# Tuning a minibinder against transcription-repair coupling factor

The target is transcription-repair coupling factor, possibly just one domain of it.

Target sequence: MSYTYLTAQQLAEKIQYDARTIRNQMKDSIFIEGVHYIRPFGGRKILFVWERIETEMLKFTGLSMDALQ

Starting binder: MSLEELRDHQDFAAYFMRAKLRELRRRLDRLRAAGASEAAVENVRSKMRLLRSAQRRGQRKFARMFRALGGEPSPEALAVDAEFEAEHRRIMAE

Folding the sequences together gives this model.
């Protein structure tokens, strides 16, 4: 399985939500570096791992990714 | 976790669930356009029912968390959840 890497803007567009909120609040409160996002260049650039975000959000509701495949 | 952070989490969750329903709807539409079997169509509709049940569980979890913090849920998230429920009802009636 390969991961889908998304910028905050791409993630926001994918779920039609505000990119600034994703960068500033979701990144610092519910998403964990090395799990849901990475810093591929060691700096401020962030890529979210879509499949890890899906797993986390479905897990919150008690649903596995496999159930929706 | 502050109330504002919880509302942001609730908003993200609501939009995420709406996106998942839209994804399943596109899959359903593609299957119907391709003349797929009733079994293939029902398999997708079954996943939509699972997603609706998950959405309700998520709503109950947020309600408990807001009660614990003594705050009000996000009106934006509630509106998106209502949109999800209406669309799900329409799909199931087709």
């Amino acid at each position: 399985m390969s991961y889908t890497y998304l910028t905050a803007q791409q993630l926001a567009e994918k779920i039609q939500y505000d990119a600034r909120t994703i960068r500033n609040q979701m990144k610092d409160s519910i998403f964990i570096e090395g799990v849901h996002y990475i810093r591929p260049f060691g700096g401020r650039k962030i890529l979210f791992v879509w499949e890890r975000i899906e797993t986390e959000m479905l897990k919150f509701t008690g649903l596995s990714m496999d159930a929706l495949q | 976790m502050s109330l504002e952070e919880l509302r942001d989490h609730q908003d993200f969750a609501a939009y995420f669930m709406r996106a998942k329903l839209r994804e399943l709807r596109r899959r359903l539409d593609r299957l119907r356009a391709a003349g797929a079997s009733e079994a293939a169509v029902e398999n997708v509709r079954s996943k939509m029912r699972l997603l609706r049940s998950a959405q309700r569980r998520g709503q109950r979890k947020f309600a408990r968390m807001f009660r614990a913090l003594g705050g009000e849920p996000s009106p934006e998230a509630l509106a998106v959840d209502a949109e999800f429920e209406a669309e799900h009802r329409r799909i199931m009636a087709e």

All structures and binding effects described here are predicted by computation, and none has been measured.

## Round 1: Glu4Arg and Asp8Leu

Together, Glu4Arg and Asp8Leu in the binder's first helix strengthen predicted binding. Glu4 only grazes the target's Gln25, whereas the longer Arg4 hydrogen-bonds to it. Leu8 also packs against Gln25, giving up Asp8's contact with target Thr21 and backbone hydrogen bond with Tyr17. Either mutation could be responsible, and this design becomes the parent, the basis for further mutations.

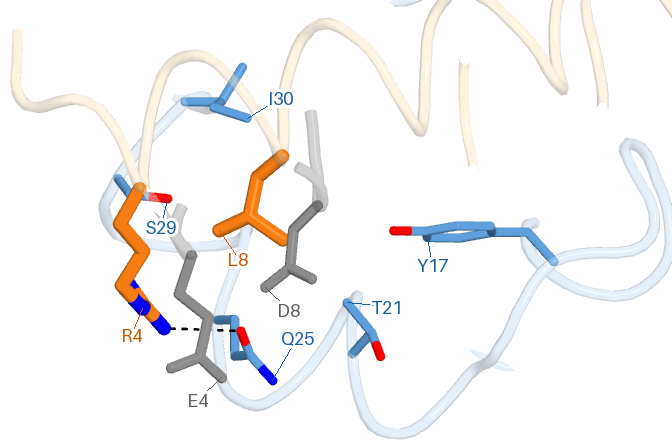
Glu4Arg and Asp8Leu near target Tyr17, Thr21 and Gln25, with old side chains gray, new ones orange and target residues blue. In every panel, a dashed line is a polar contact in that particular model; the text goes by what most predictions agree on, which may be fewer bonds.

## Round 2: Met17Phe and Lys47Arg

With Met17Phe and Lys47Arg, predicted binding is much weaker. In the parent, Met17 brushes target Leu58, while Lys47, in the second helix, packs against Leu68 and hydrogen-bonds to the Gln69 backbone. The mutant cannot be placed reliably on the target, so the cause is unclear. Both mutations are dropped.

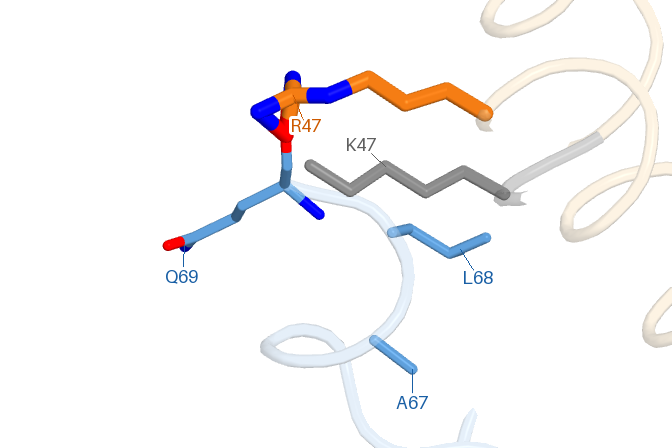
Lys47Arg beside target Ala67, Leu68 and Gln69.

## Round 3: Phe16Tyr and Gly58Asp

Phe16Tyr and Gly58Asp also weaken predicted binding sharply, leaving no trustworthy model of the complex. The parent's Phe16 rests against target Trp50, Glu54, Met57 and Leu58, and Gly58 lies near Phe60 and Thr61. Either an added hydroxyl or a new charge might fit poorly on these largely nonpolar surfaces. The parent stays.

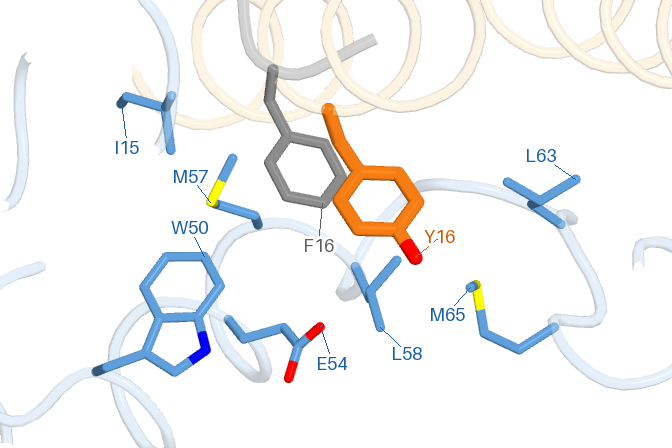
Phe16Tyr among target Trp50, Glu54, Met57 and Leu58.

## Round 4: Arg22Ala and Leu24Ala

The pair Arg22Ala and Leu24Ala gives much weaker predicted binding and is discarded. Arg22's hydrogen bond to target Gln16 disappears, as does Leu24's light touch on Leu68, and neither alanine holds a contact. The lost bond is a plausible cause, though shortening Leu24 could also loosen the binder's own packing.

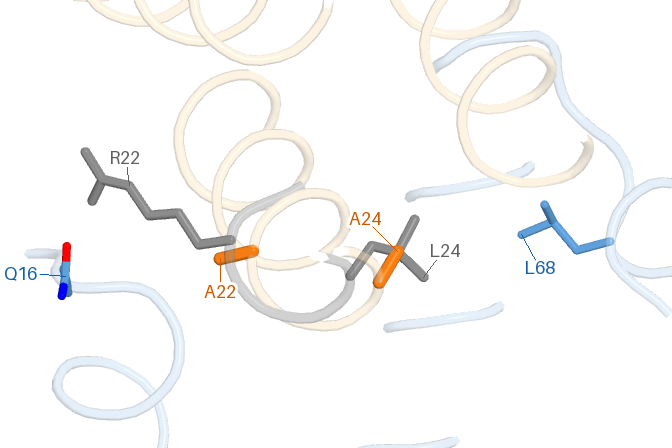
Arg22Ala and Leu24Ala with target Gln16 and Leu68.

## Round 5: Ala13Lys and Arg57Ala

Predicted binding falls steeply with Ala13Lys and Arg57Ala. Ala13 hardly reaches target Met57, while Lys13 packs against both Met57 and Phe60, bringing a charge to a greasy patch. Ala57 loses the arginine's packing and hydrogen bond at target Thr61. Either change could be costly, and neither is kept.

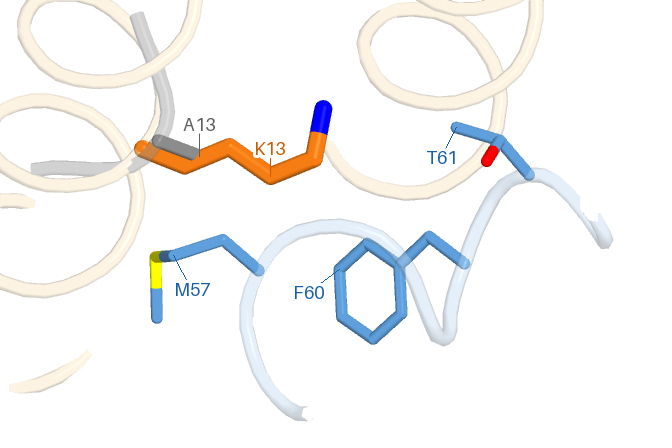
Ala13Lys facing target Met57, Phe60 and Thr61.

## Round 6: Phe12His and Ala19Gly

Combining Phe12His with Ala19Gly makes predicted binding far weaker, and no dependable pose emerges. The parent's Phe12 nestles among target residues including Leu11, Ile15, Met26, Phe31, Ile53 and Met57, a hydrophobic pocket that probably suits polar histidine poorly. Glycine removes the methyl group that meets target Ile15 and may destabilize the helix. Both are rejected.

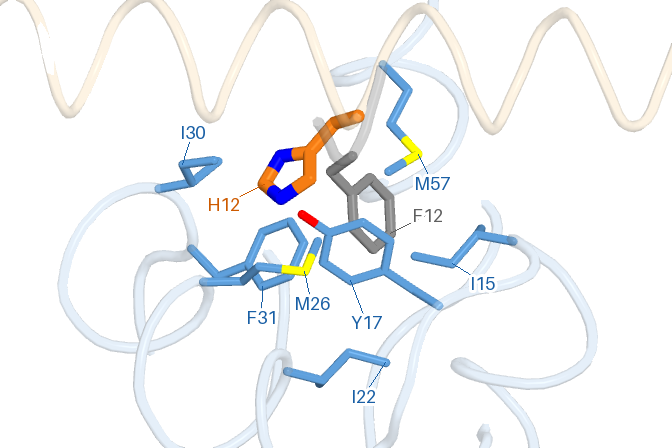
Phe12His surrounded by target Ile15, Met26, Phe31 and Met57.

## Round 7: Lys61Met and Met65Ala

Lys61Met and Met65Ala leave predicted binding about the same. Met61 packs on target Phe60 as the lysine does, while Ala65 lets go of that ring. This stretch of the second helix seems tolerant, but the parent is retained.

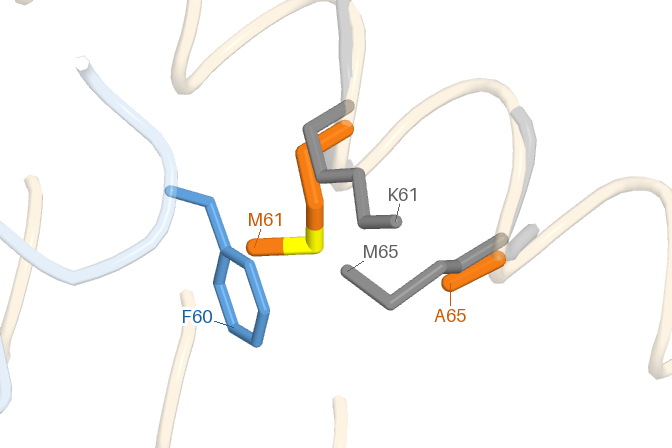
Lys61Met and Met65Ala around target Phe60.

## Round 8: Ala13Met

On its own, Ala13Met makes predicted binding stronger. Where alanine only skims target Met57, methionine packs against Met57, Phe60 and Thr61. Its long, flexible, uncharged side chain probably fills space that alanine leaves empty. Binder Met17 also picks up a contact with Thr61. This is the new parent.

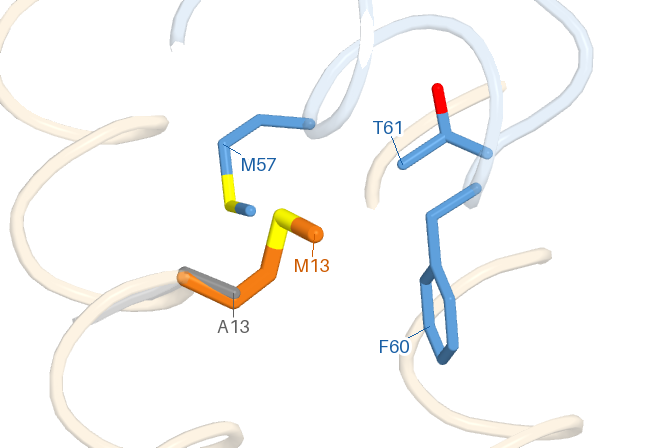
Ala13Met alongside target Met57, Phe60 and Thr61.

## Round 9: Met13Asn

Predicted binding is much weaker after Met13Asn. Asparagine still touches target Met57 but loses Phe60 and Thr61. It likely pays twice, by covering less surface and by placing a polar amide against nonpolar neighbors. Met13 stays.

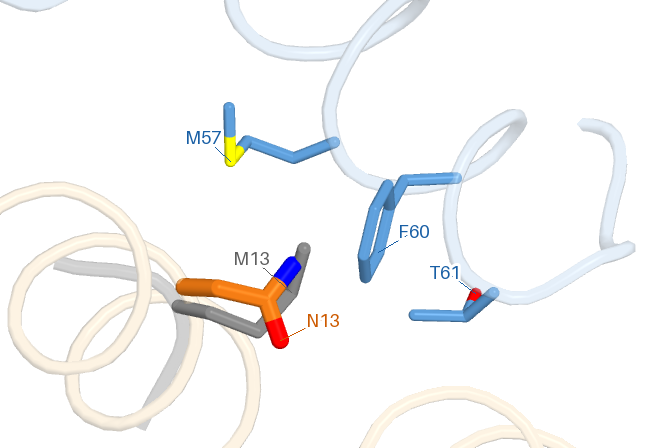
Met13Asn next to target Met57, Phe60 and Thr61.

## Round 10: Met13Val and Tyr15Leu

Met13Val with Tyr15Leu brings a large drop in predicted binding, and both are set aside. Val13 retains target Phe60 but misses Met57 and Thr61. Leu15 meets the same target residues as tyrosine, Ile15 and Tyr17, but without an aromatic ring. Valine's short reach and low helix preference may matter, although the pair's effects cannot be separated.

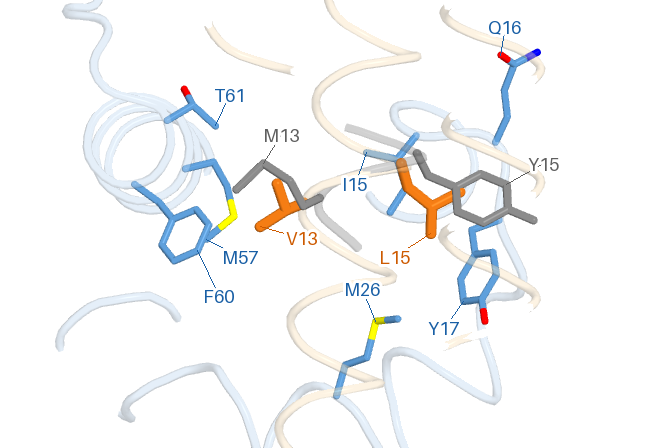
Met13Val and Tyr15Leu with target Ile15, Tyr17, Met57, Phe60 and Thr61.

## Round 11: Lys47Glu

The charge reversal Lys47Glu greatly weakens predicted binding. Glu47 keeps target Leu68 but loses Gln69, and binder Arg27 stops hydrogen-bonding to their backbones. Gln69 ends the modelled chain, where backbone oxygens and the terminal carboxylate would plausibly repel glutamate. Lys47 remains.

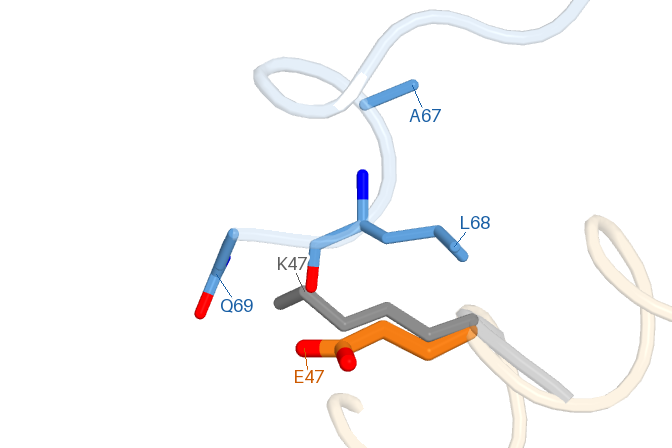
Lys47Glu near target Ala67, Leu68 and Gln69.

## Round 12: Glu5Gln and Arg27Phe

Glu5Gln and Arg27Phe yield far weaker predicted binding. Gln5, like the glutamate, only brushes target Ser29 and Ile30. Phe27 cannot replace arginine's hydrogen bonds to the Leu68 and Gln69 backbone and finds no lasting contact. That makes position 27 the likelier cause, though it is not tested alone. Neither mutation carries forward.

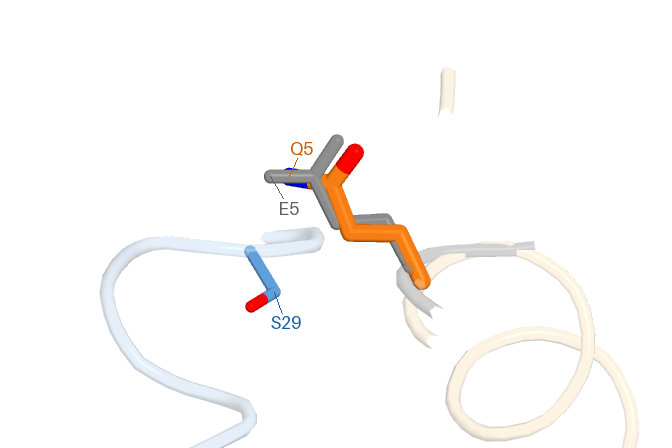
Glu5Gln beside target Ser29.

## Round 13: Met65Tyr and Glu76Ala

Little changes in predicted binding with Met65Tyr and Glu76Ala. Tyr65 takes over methionine's packing on target Phe60, and Ala76, in the third helix, gives up only a faint contact with Tyr17. As in round 7, binder position 65 appears permissive. The parent stands.

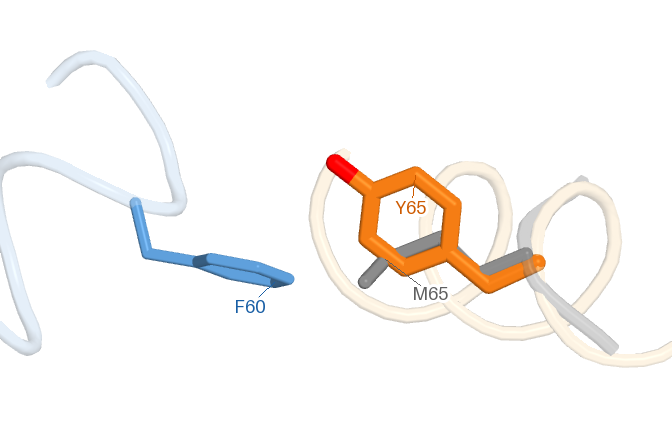
Met65Tyr against target Phe60.

## Round 14: Leu24Trp

Leu24Trp leaves predicted binding essentially level and is not adopted. Tryptophan packs against target Leu68, which leucine only grazes, and binder Lys47 gains a hydrogen bond to the Ala67 backbone. However, Arg27 loses its bonds to Leu68 and Gln69. Gains and losses may cancel, or those bonds may matter less than rounds 11 and 12 suggest.

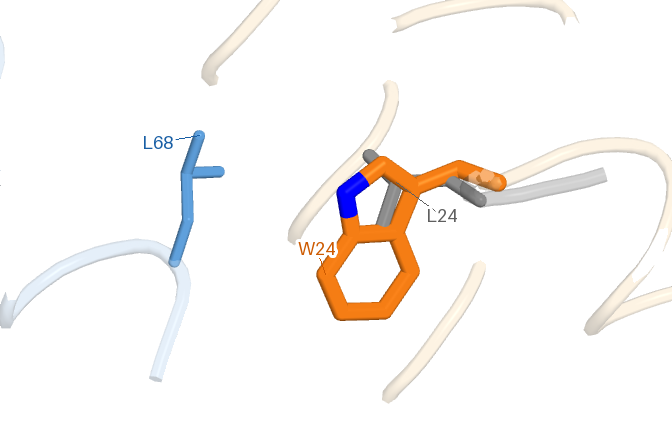
Leu24Trp next to target Leu68.

## Round 15: Glu5Trp and Phe16Val

Predicted binding is weaker with Glu5Trp and Phe16Val, so the parent stays. Trp5 turns a marginal position into one that packs on target Gln25, Asp28, Ser29 and Phe31. Val16 keeps phenylalanine's partners but presumably fills the space less well, while binder Phe12 loses target Met26 and Ile30. New contacts at the edge may not make up for a looser core.

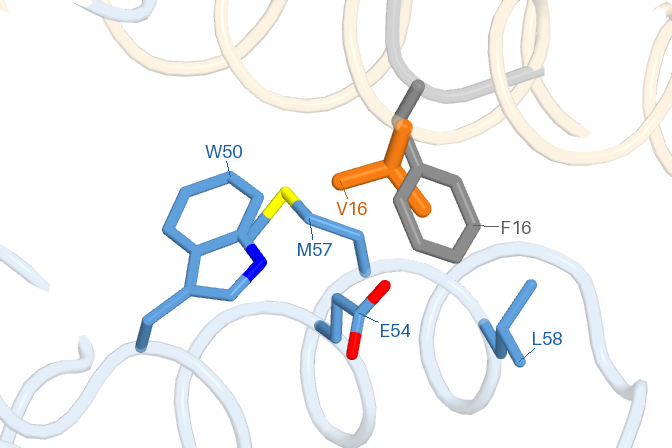
Phe16Val with target Trp50, Glu54, Met57 and Leu58, the old binder laid onto the new pose.

## Round 16: Leu50Phe and Leu51Val

Leu50Phe and Leu51Val weaken predicted binding and are dropped. Before and after, position 50 lightly touches target Leu63 and Ala67, and position 51 does the same with Leu63 and Leu68. The contacts offer no explanation for the loss.

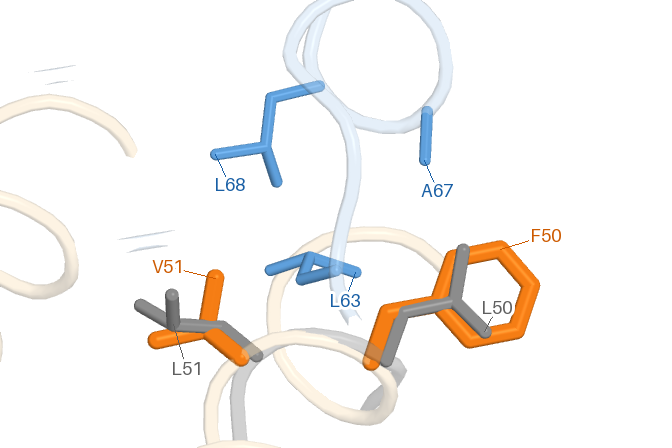
Leu50Phe and Leu51Val near target Leu63, Ala67 and Leu68.

## Round 17: Arg4Lys and Leu8Ile

The conservative pair Arg4Lys and Leu8Ile gives weaker predicted binding. Lys4 fails to keep arginine's hydrogen bond to target Gln25, while Ile8 packs on Gln25 and Met26 as leucine does. The missing bond or isoleucine's branching near the backbone could be responsible. Neither is kept.

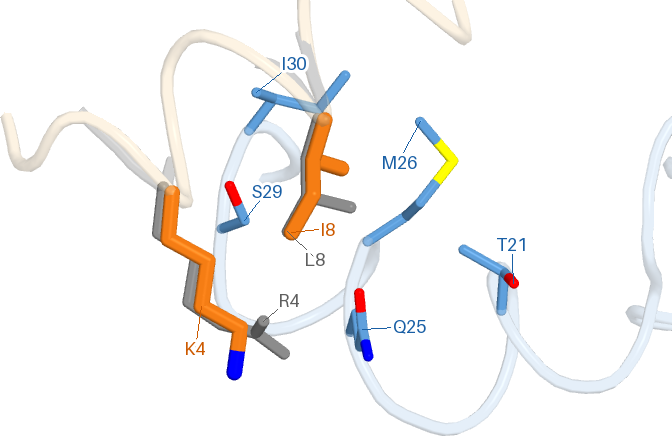
Arg4Lys and Leu8Ile by target Gln25 and Met26.

## What this target wants from a binder

The best design is the round 8 parent, carrying Glu4Arg, Asp8Leu and Ala13Met. Its predicted binding is much stronger than the starting binder's, and its interface is modelled with confidence.

Final binder: MSLRELRLHQDFMAYFMRAKLRELRRRLDRLRAAGASEAAVENVRSKMRLLRSAQRRGQRKFARMFRALGGEPSPEALAVDAEFEAEHRRIMAE

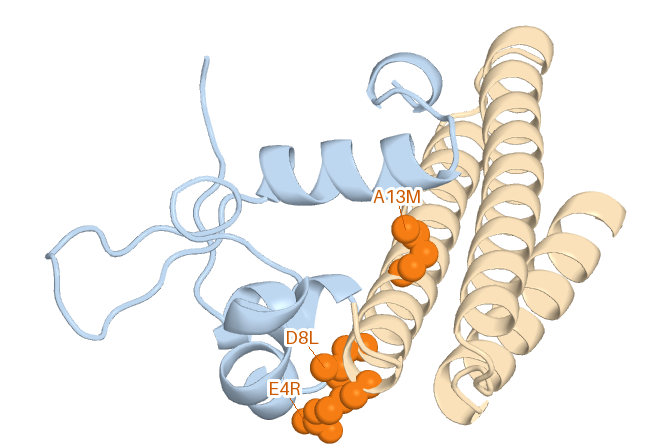
The final complex, with the target pale blue, the binder pale orange and side chains that differ from the start as orange spheres.

The predictions favor a hydrophobic face on the binder's first helix. Phe12 fills the pocket around target Ile15, Met26 and Phe31, while Phe16 covers Trp50, Met57 and Leu58. The clearest evidence is at binder position 13, where long, nonpolar methionine spans target Met57, Phe60 and Thr61 and outperforms both alanine and asparagine.

Around this core, the models favor Arg4 with Leu8 at target Gln25, and lysine over glutamate at binder position 47. They also support keeping binder Tyr15 against target Ile15 and Tyr17, and the hydrogen-bonding Arg22, Arg27 and Arg57 at target Gln16, Leu68/Gln69 and Thr61, respectively, though these were only mutated in pairs. Binder positions 61 and 65 appear more forgiving.

The predictions argue against smaller or more polar replacements in the core, negative charge near the target's chain end, and added bulk at the rim that displaces existing contacts.